# Antibody substitutions at the interface with ParE

The target was the plasmid stabilization system protein ParE from an unclassified Caulobacter.

Target sequence: MTTKPQTYTVTVSALALHQLKEACAYIHAQGAPLAAQRMAARFDAAIETLERHPERGRRVAHGVHELLIVQPYLIRYRIRANVVEVVRIRHAAQRPT

Starting antibody Fv, with VH and VL each numbered sequentially: VH: QVQLQQSGAELVRPGTSVKISCKASGYTFTSHLMGWVKQRPGHGLEWIGDIDPENGKTNYNEKFKGKATLTADTSSSTAYMQLSSLTSEDSAVYFCATDKDGNVYWGQGTTLTVSS VL: DIQMTQSSSSFSVSLGDRTTITCKASEDIGVRLAWFQQKPGNAPRLLISGANNLQTGVPSRFSGSGSGKDYTLSITSLQTEDVATYYCQQIFDDILTFGGGTKLEIK

Modelled complex:
Amino acid sequence: MTTKPQTYTVTVSALALHQLKEACAYIHAQGAPLAAQRMAARFDAAIETLERHPERGRRVAHGVHELLIVQPYLIRYRIRANVVEVVRIRHAAQRPT
Amino acid sequence: QVQLQQSGAELVRPGTSVKISCKASGYTFTSHLMGWVKQRPGHGLEWIGDIDPENGKTNYNEKFKGKATLTADTSSSTAYMQLSSLTSEDSAVYFCATDKDGNVYWGQGTTLTVSS
Amino acid sequence: DIQMTQSSSSFSVSLGDRTTITCKASEDIGVRLAWFQQKPGNAPRLLISGANNLQTGVPSRFSGSGSGKDYTLSITSLQTEDVATYYCQQIFDDILTFGGGTKLEIK
């Protein structure tokens, strides 16, 4: 018998789903359909991570974290109580400081 | 307390243009798509398109390309839809909508009447 | 574009009865389907996401099912406040589409 850790309810915004589909479509159009499938699988694995350990992602602002799914793509998400909202998929080189 | 407040009803003549606004509050405007939906009297719902307010990127239903232009102003947290070359077929109720935390929030609707 | 077909435009149903509303997609949409309720003069209301996930505050007499191309919304023990038009929507594709709507009336 294993003890279950606290689990979070993860929701994925329409924007994040759109951006996932765009990223996969781009990779497929570059002639790499298996890499596109791998991108989708890594996203699903990231959702499982967020269900159990949303704190693993790097904190980037007040209650906002980022988690790498496959280089250079990160998911950006918010944690509130036991709810995690994936708000977008971001390319790591797109936000110069 | 997500709120989407749309601009008021419009009565316009054919061949003109109109711009409908949708002011967002209660959430981070730039983190979520803003979508637009058309509903003609006695007809169903049609998705027009959406905009990512962070970068202005749009995605349109092919039926509405050239008819609708979506924009967003992040400083006022307001999305806009412009409808051009109006005809009586554009008479409808138009909604803005956004998704947050697995739910969908709608504006109150804007009635557009195109009358000769 | 993915076409969404609700084959019945209206139903007349007795109070307290069970009813089902069907929605068929032109291609497999992977359970990425939402059901909306709309009453005259109001914006639509999300009832069900992901084909079968009931939204908070929606009565448990509502349920959704289906997979692939074929989806249903079920209402058990119909109440007067359930008189409305019901729309399905696919959210699988980037170009979103709604079903034509099914109006539910009380006999």

All structures and binding outcomes described here were computed predictions, not measurements.

## The heavy-chain loops and the target surface

VH Ser31Ala/His32Tyr/Asp99Asn was predicted to strongly disfavor binding relative to the starting design, which served as the baseline. In CDR-H1, VH Ser31 had hydrogen-bonded to target Arg78 and rested against Val87, while VH His32 had only grazed the target. In CDR-H3, VH Asp99 had packed against target Ser13 and Ala14 and hydrogen-bonded to the Ala14 backbone. The variant could not be placed reliably on ParE, perhaps because it lacked the serine hydroxyl or the aspartate charge.

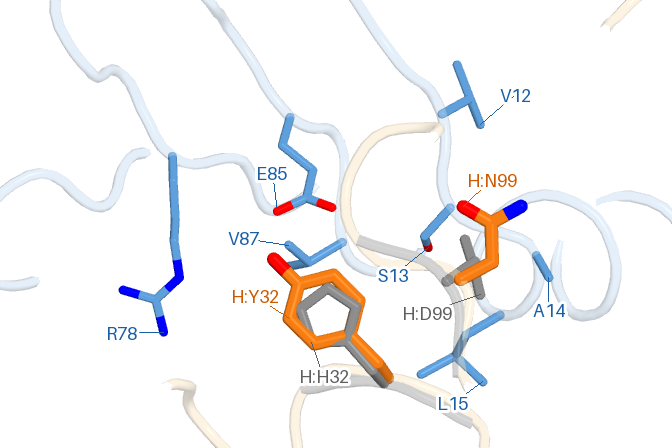
VH Asp99Asn/His32Tyr overlaid on the baseline pose near target Ser13, Ala14 and Arg78, with old side chains gray, new ones orange and target residues blue. Only one of the repeated predictions is pictured each time, with dashes for its possible hydrogen bonds; some don't hold up in repeat predictions, and the text doesn't count them.

Introducing VH Leu33Glu/VH Asp101Glu/VL Phe92Ile sharply lowered predicted binding. VH Leu33 had lain against target Ala14 and Leu15, a nonpolar patch that would probably suit a carboxylate poorly. VH Asp101 had formed a salt bridge with target Arg80, and VL Phe92 a backbone hydrogen bond with Lys21. No dependable complex emerged to show which substitution mattered.

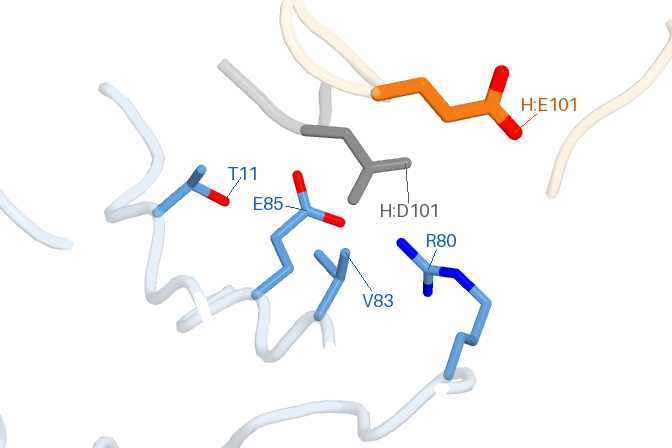
VH Asp101Glu overlaid on the baseline pose beside target Arg80, Val83 and Glu85.

For VH Asp99Leu/Asp101Gly/Gly102Leu, the computed outcome was strongly negative for binding. These substitutions removed both CDR-H3 carboxylates, which had faced target Ala14 and Arg80, and added bulk where VH Gly102 had brushed target Thr11. Moving a glycine also changes where a loop can bend, so shape as well as charge may explain why no convincing binding mode was found.

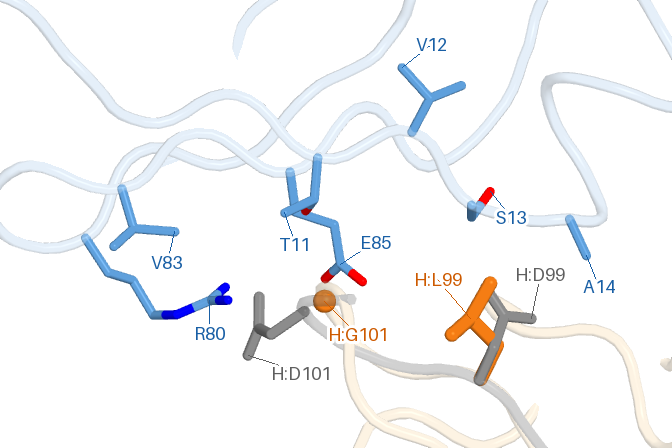
VH Asp101Gly/Asp99Leu overlaid on the baseline pose near target Ser13, Ala14, Arg80 and Glu85.

## CDR-H2 and the loops around it

VH Thr30Ile/Glu54Leu/Asn59Phe was predicted to greatly reduce affinity compared with the baseline. Target Arg88 had been held by a backbone hydrogen bond with VH Thr30 and by packing and a salt bridge from VH Glu54. VH Asn59 had only skimmed target His18. Leucine cannot pair with an arginine's charge, a plausible cost, although the variant's placement was too uncertain to confirm it.

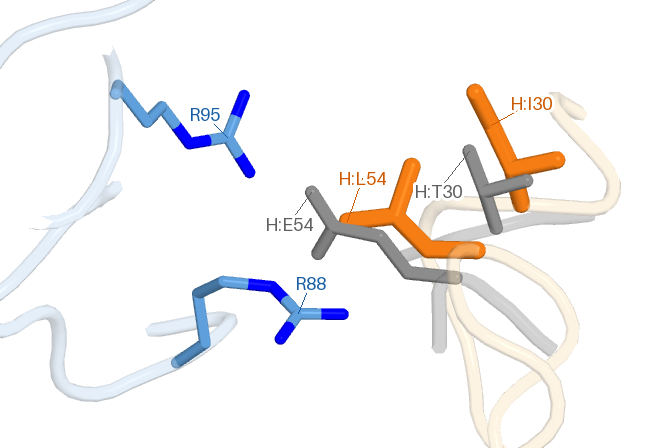
VH Glu54Leu/Thr30Ile overlaid on the baseline pose near target Arg88 and Arg95.

With VH Ser31Phe/VH Asp52Leu/VL Asp94Asn, modelled engagement of the target waned markedly. VH Asp52 had both packed against target Leu15 and paired with Arg88, and leucine could offer only the packing. Phenylalanine lacked the hydroxyl that VH Ser31 had presented to target Arg78. In CDR-L3, asparagine kept roughly the shape of VL Asp94, which had packed against and hydrogen-bonded to target His18. No reliable complex formed, possibly because the two arginines lost polar partners.

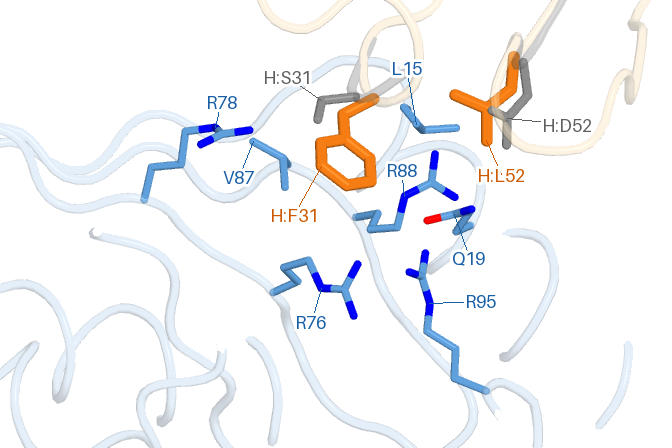
VH Ser31Phe/Asp52Leu overlaid on the baseline pose among target Leu15, Arg78, Val87 and Arg88.

VH Thr30Gly/VH Asp101Tyr/VL Asp94Glu heavily disfavored binding in the prediction, leaving the antibody's position unresolved. Glycine could in principle keep the backbone bond to target Arg88, but might loosen CDR-H1. Tyrosine put a large ring where aspartate had fitted between target Arg80 and Glu85, and glutamate lengthened the side chain facing target His18. Any of these could have disturbed the fit.

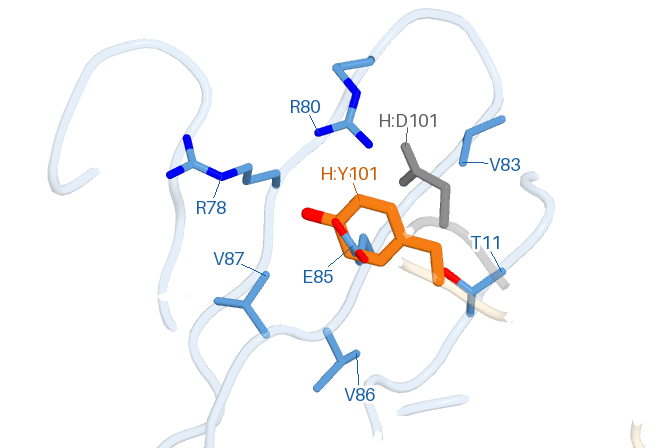
VH Asp101Tyr overlaid on the baseline pose near target Arg78, Arg80, Val83 and Glu85.

## CDR-H3 beside target Arg80 and Glu85

Introducing VH Asp99Phe/Asp101Tyr lowered computed binding by a wide margin. Two small acidic residues, one against target Ser13 and Ala14 and the other against Arg80 and Glu85, became aromatic. The model found no credible docking arrangement, suggesting that this loop had little room for such rings.

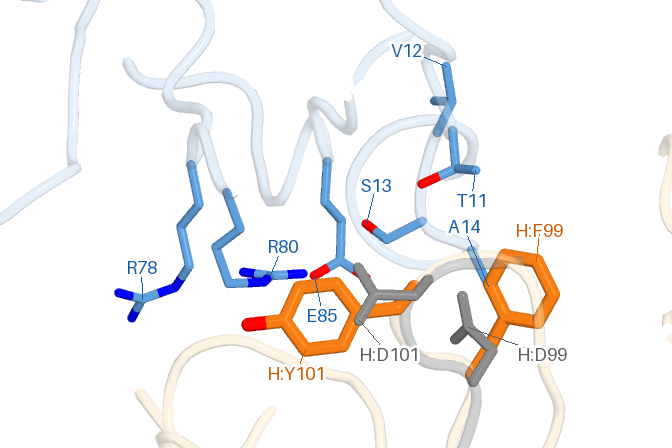
VH Asp101Tyr/Asp99Phe overlaid on the baseline pose near target Ser13, Ala14, Arg80 and Glu85.

For VH Lys100Val/VH Asp101Glu/VL Phe92Tyr, the computed outcome was positive for binding, and this variant became the baseline. VH Lys100 had formed a salt bridge with target Glu85 but had also sat close to the like-charged Arg80. Valine gave up both the attraction and the repulsion, only brushing Glu85.

The longer VH Glu101 kept the salt bridge to target Arg80 and the backbone hydrogen bond to Glu85, and added packing against Val83 and Glu85, although it remained near the latter's negative charge. VL Tyr92 retained the backbone bond to target Lys21. Relieved repulsion and extra packing were both plausible contributors, but neither was isolated. VH Asp101Glu had also appeared in an earlier losing variant, a reminder that a combination's outcome need not apply to each member.

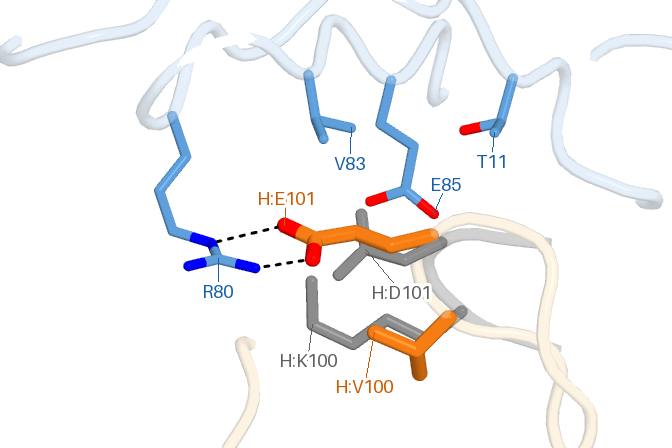
VH Asp101Glu/Lys100Val beside target Thr11, Arg80, Val83 and Glu85.

## The target helix and neighboring contacts

VH Leu33Phe/VL Tyr92Phe/VL Asp94Glu was predicted to reduce affinity severely against the new baseline, and it gave no trustworthy complex. Phenylalanine at VL 92 merely restored the starting residue, which had made the same backbone bond to target Lys21. The likelier causes were therefore the added bulk at VH 33, against target Ala14 and Leu15, or the extra length at VL 94, against His18.

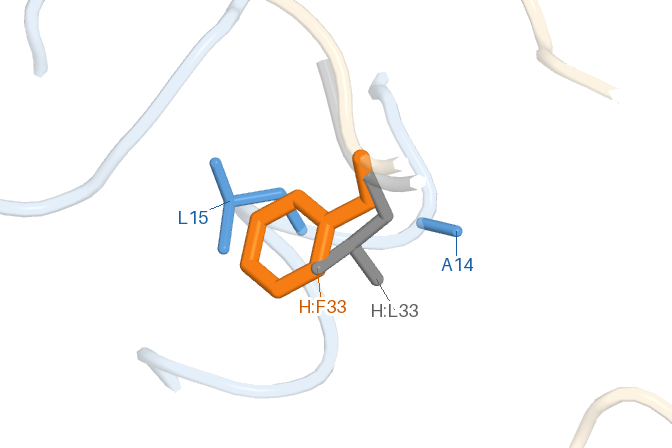
VH Leu33Phe overlaid on the baseline pose next to target Ala14 and Leu15.

With VH Thr28Ile/Asn59Ala, predicted engagement persisted essentially unchanged. Isoleucine packed against target Arg78, which VH Thr28 only grazed in this baseline, while alanine gave up a marginal contact with target His18. Elsewhere, VH Glu54 gained a salt bridge to target Arg76, but VH Leu33 lost its packing on Ala14 and VL Asp93 its salt bridge to Lys21. Gains and losses may have cancelled, and the baseline was retained.

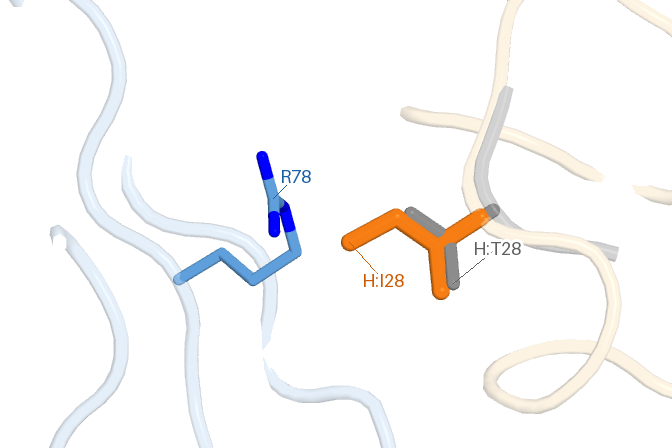
VH Thr28Ile next to target Arg78.

VH Asp99Asn/VL Asp93Pro was predicted to disfavor binding substantially, with no well-defined complex. Proline could not replace the salt bridge from VL Asp93 to target Lys21, and it would constrain the CDR-L3 backbone. Asparagine kept the size of VH Asp99 but not its charge. Because target Ala14 lies at the start of a helix, where backbone NH groups are often exposed, a carboxylate may have been especially well suited there.

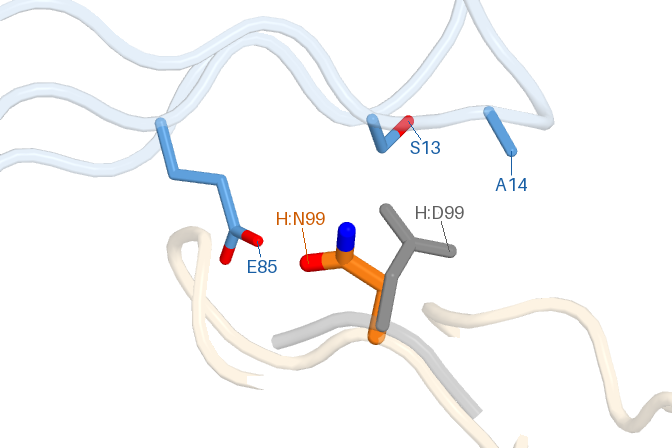
VH Asp99Asn overlaid on the baseline pose near target Ser13, Ala14 and Glu85.

Introducing VH Ser31Ala/VH Asp99Gln/VL Asp93Glu caused a large drop in predicted binding. VL Glu93 preserved the charge that had paired with target Lys21, but alanine removed the hydroxyl facing Arg78, and glutamine placed a longer, neutral group at Ala14. The binding mode was again uncertain. The two VH substitutions seemed the likelier causes, though their effects could not be separated.

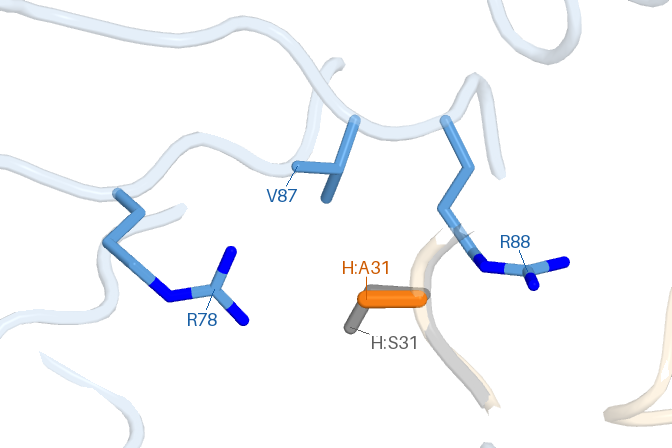
VH Ser31Ala overlaid on the baseline pose near target Arg78, Val87 and Arg88.

For VL Arg32Glu/Tyr92Arg, the computed outcome was decidedly negative for binding, and the antibody could not be positioned with confidence. VL Arg32, in CDR-L1, had made only glancing contact with target Leu17, and VL Tyr92 had bonded to Lys21 through the backbone. An arginine near that lysine might have been repelled, but the old contacts did little to explain so large a loss.

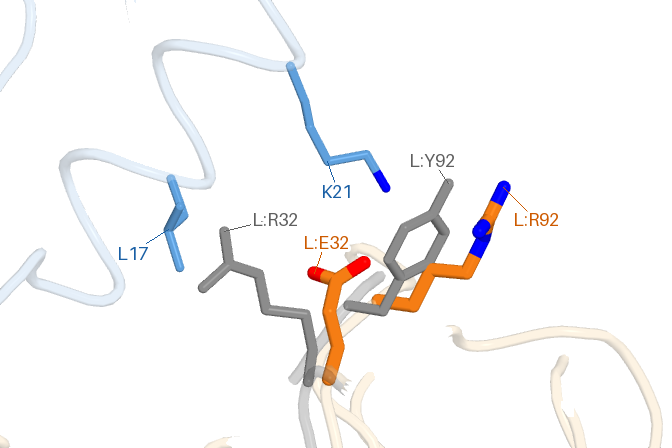
VL Tyr92Arg/Arg32Glu overlaid on the baseline pose near target Leu17 and Lys21.

VH Val100Asn/VL Arg32Thr was predicted to reduce affinity greatly compared with the baseline. Asparagine brushed target Glu85 much as valine had, threonine lost the faint contact with target Leu17, and the antibody shifted on the target. Those small contact changes did not account for the result. Both variants that replaced VL Arg32 fared poorly, so it may have supported the interface indirectly.

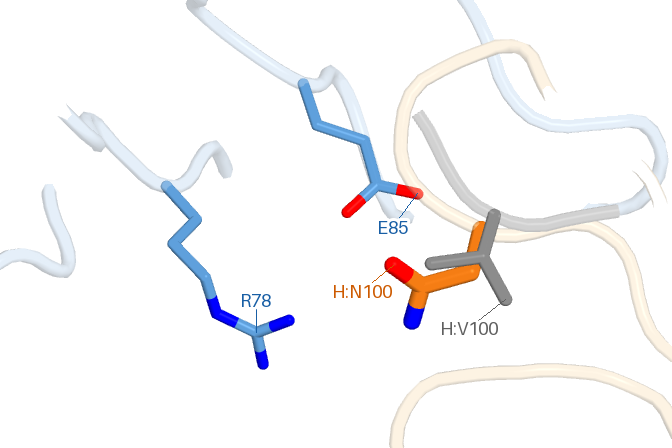
VH Val100Asn near target Arg78 and Glu85.

## The arginines of the target strands

With VH Asp52Trp/Glu54Tyr, predicted engagement waned steeply. Both original CDR-H2 residues had formed salt bridges with target Arg88, and VH Asp52 had also packed against Leu15. Aromatic rings can stack on arginine, but here no reliable complex was obtained. Lost charge pairing, crowding or both were probably responsible.

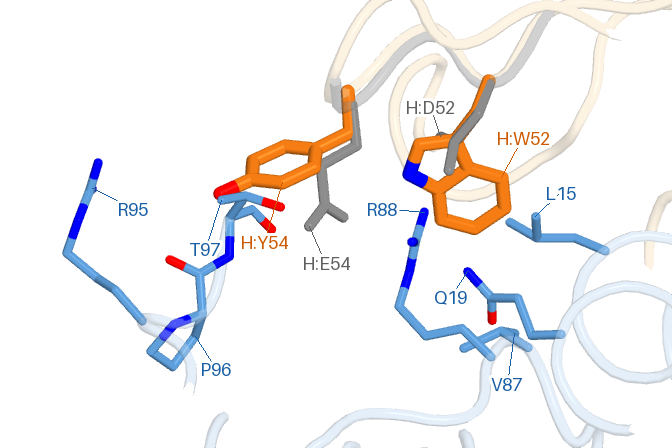
VH Glu54Tyr/Asp52Trp overlaid on the baseline pose near target Leu15, Gln19, Val87 and Arg88.

VH Ser31Asp/VL Asp94Asn was predicted to favor binding, and it became the baseline. Aspartate turned the hydrogen bond from VH 31 to target Arg78 into a salt bridge while still packing against Val87. VL Asn94 continued to rest on target His18, although VL Asp93 lost its salt bridge to Lys21. The new charge pair was the most plausible source of the gain, but it was not tested alone. The result also suggested that VL Asp94Asn had not been the main problem in the earlier variant containing it.

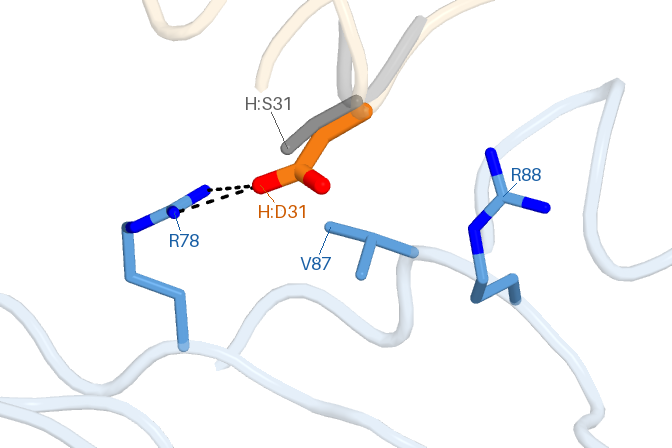
VH Ser31Asp beside target Arg78, Val87 and Arg88.

Introducing VH Thr30Glu/Glu101Asn left predicted binding about the same, and the baseline stood. VH Glu30 kept the backbone hydrogen bond to target Arg88. VH Asn101 kept the one to target Glu85 but lost the Arg80 salt bridge and the packing on Val83 and Glu85. It also removed a negative charge next to Glu85, which may have offset those losses. The Arg80 salt bridge thus appeared dispensable in this combination.

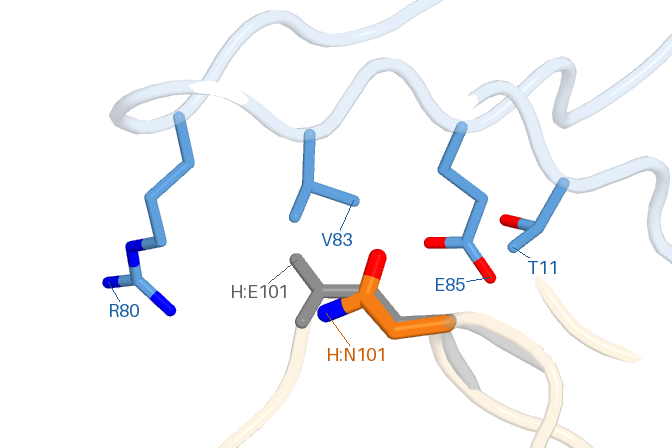
VH Glu101Asn near target Thr11, Arg80, Val83 and Glu85.

## The interface as a whole

The best design carried VH Ser31Asp/Lys100Val/Asp101Glu and VL Phe92Tyr/Asp94Asn. Its interface was modelled with confidence, and its predicted binding was far better than that of the starting design.

Final sequence: VH: QVQLQQSGAELVRPGTSVKISCKASGYTFTDHLMGWVKQRPGHGLEWIGDIDPENGKTNYNEKFKGKATLTADTSSSTAYMQLSSLTSEDSAVYFCATDVEGNVYWGQGTTLTVSS VL: DIQMTQSSSSFSVSLGDRTTITCKASEDIGVRLAWFQQKPGNAPRLLISGANNLQTGVPSRFSGSGSGKDYTLSITSLQTEDVATYYCQQIYDNILTFGGGTKLEIK

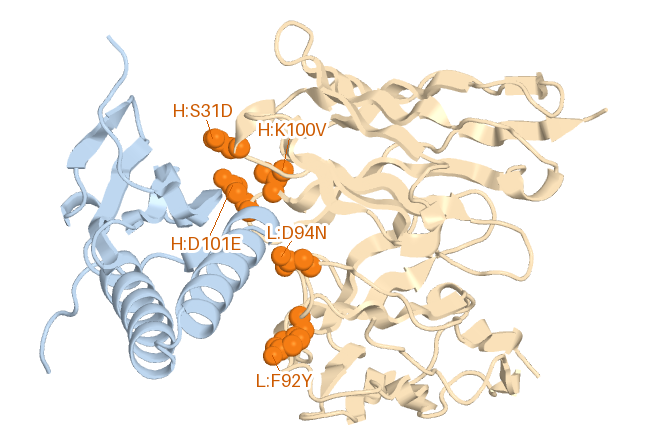
The final complex, with ParE in pale blue, the antibody in pale orange and the side chains that differ from the start as orange spheres.

The predictions favored acidic heavy-chain residues facing the arginines of the ParE strands. VH Asp31 paired with target Arg78, supported by a hydrogen bond from VH Thr28, while VH Asp52 and Glu54 paired with Arg88. VH Glu101 reached target Arg80 and packed on Val83, although asparagine was tolerated there alongside VH Glu30. The nearby target Glu85 made this a site of mixed charge, and the best design had a neutral valine at VH 100.

Along the target helix, the predictions favored keeping a close fit: VH Asp99 at the Ala14 backbone, the medium-sized nonpolar VH Leu33 against Ala14, Leu15 and His18, and a short aspartate or asparagine at VL 94 against His18. VH Lys57, never varied, paired with target Glu22. Successful designs also kept VL Arg32 and an aromatic residue at VL 92, for reasons the contacts left unclear.

Since substitutions were always tested in groups, the warnings were also inferences. The predictions argued against replacing VH Asp99 or Leu33, putting nonpolar residues at VH 31, lengthening VL 94, and exchanging the carboxylates at VH 52, 54 or 101 for bulky hydrophobic or aromatic side chains.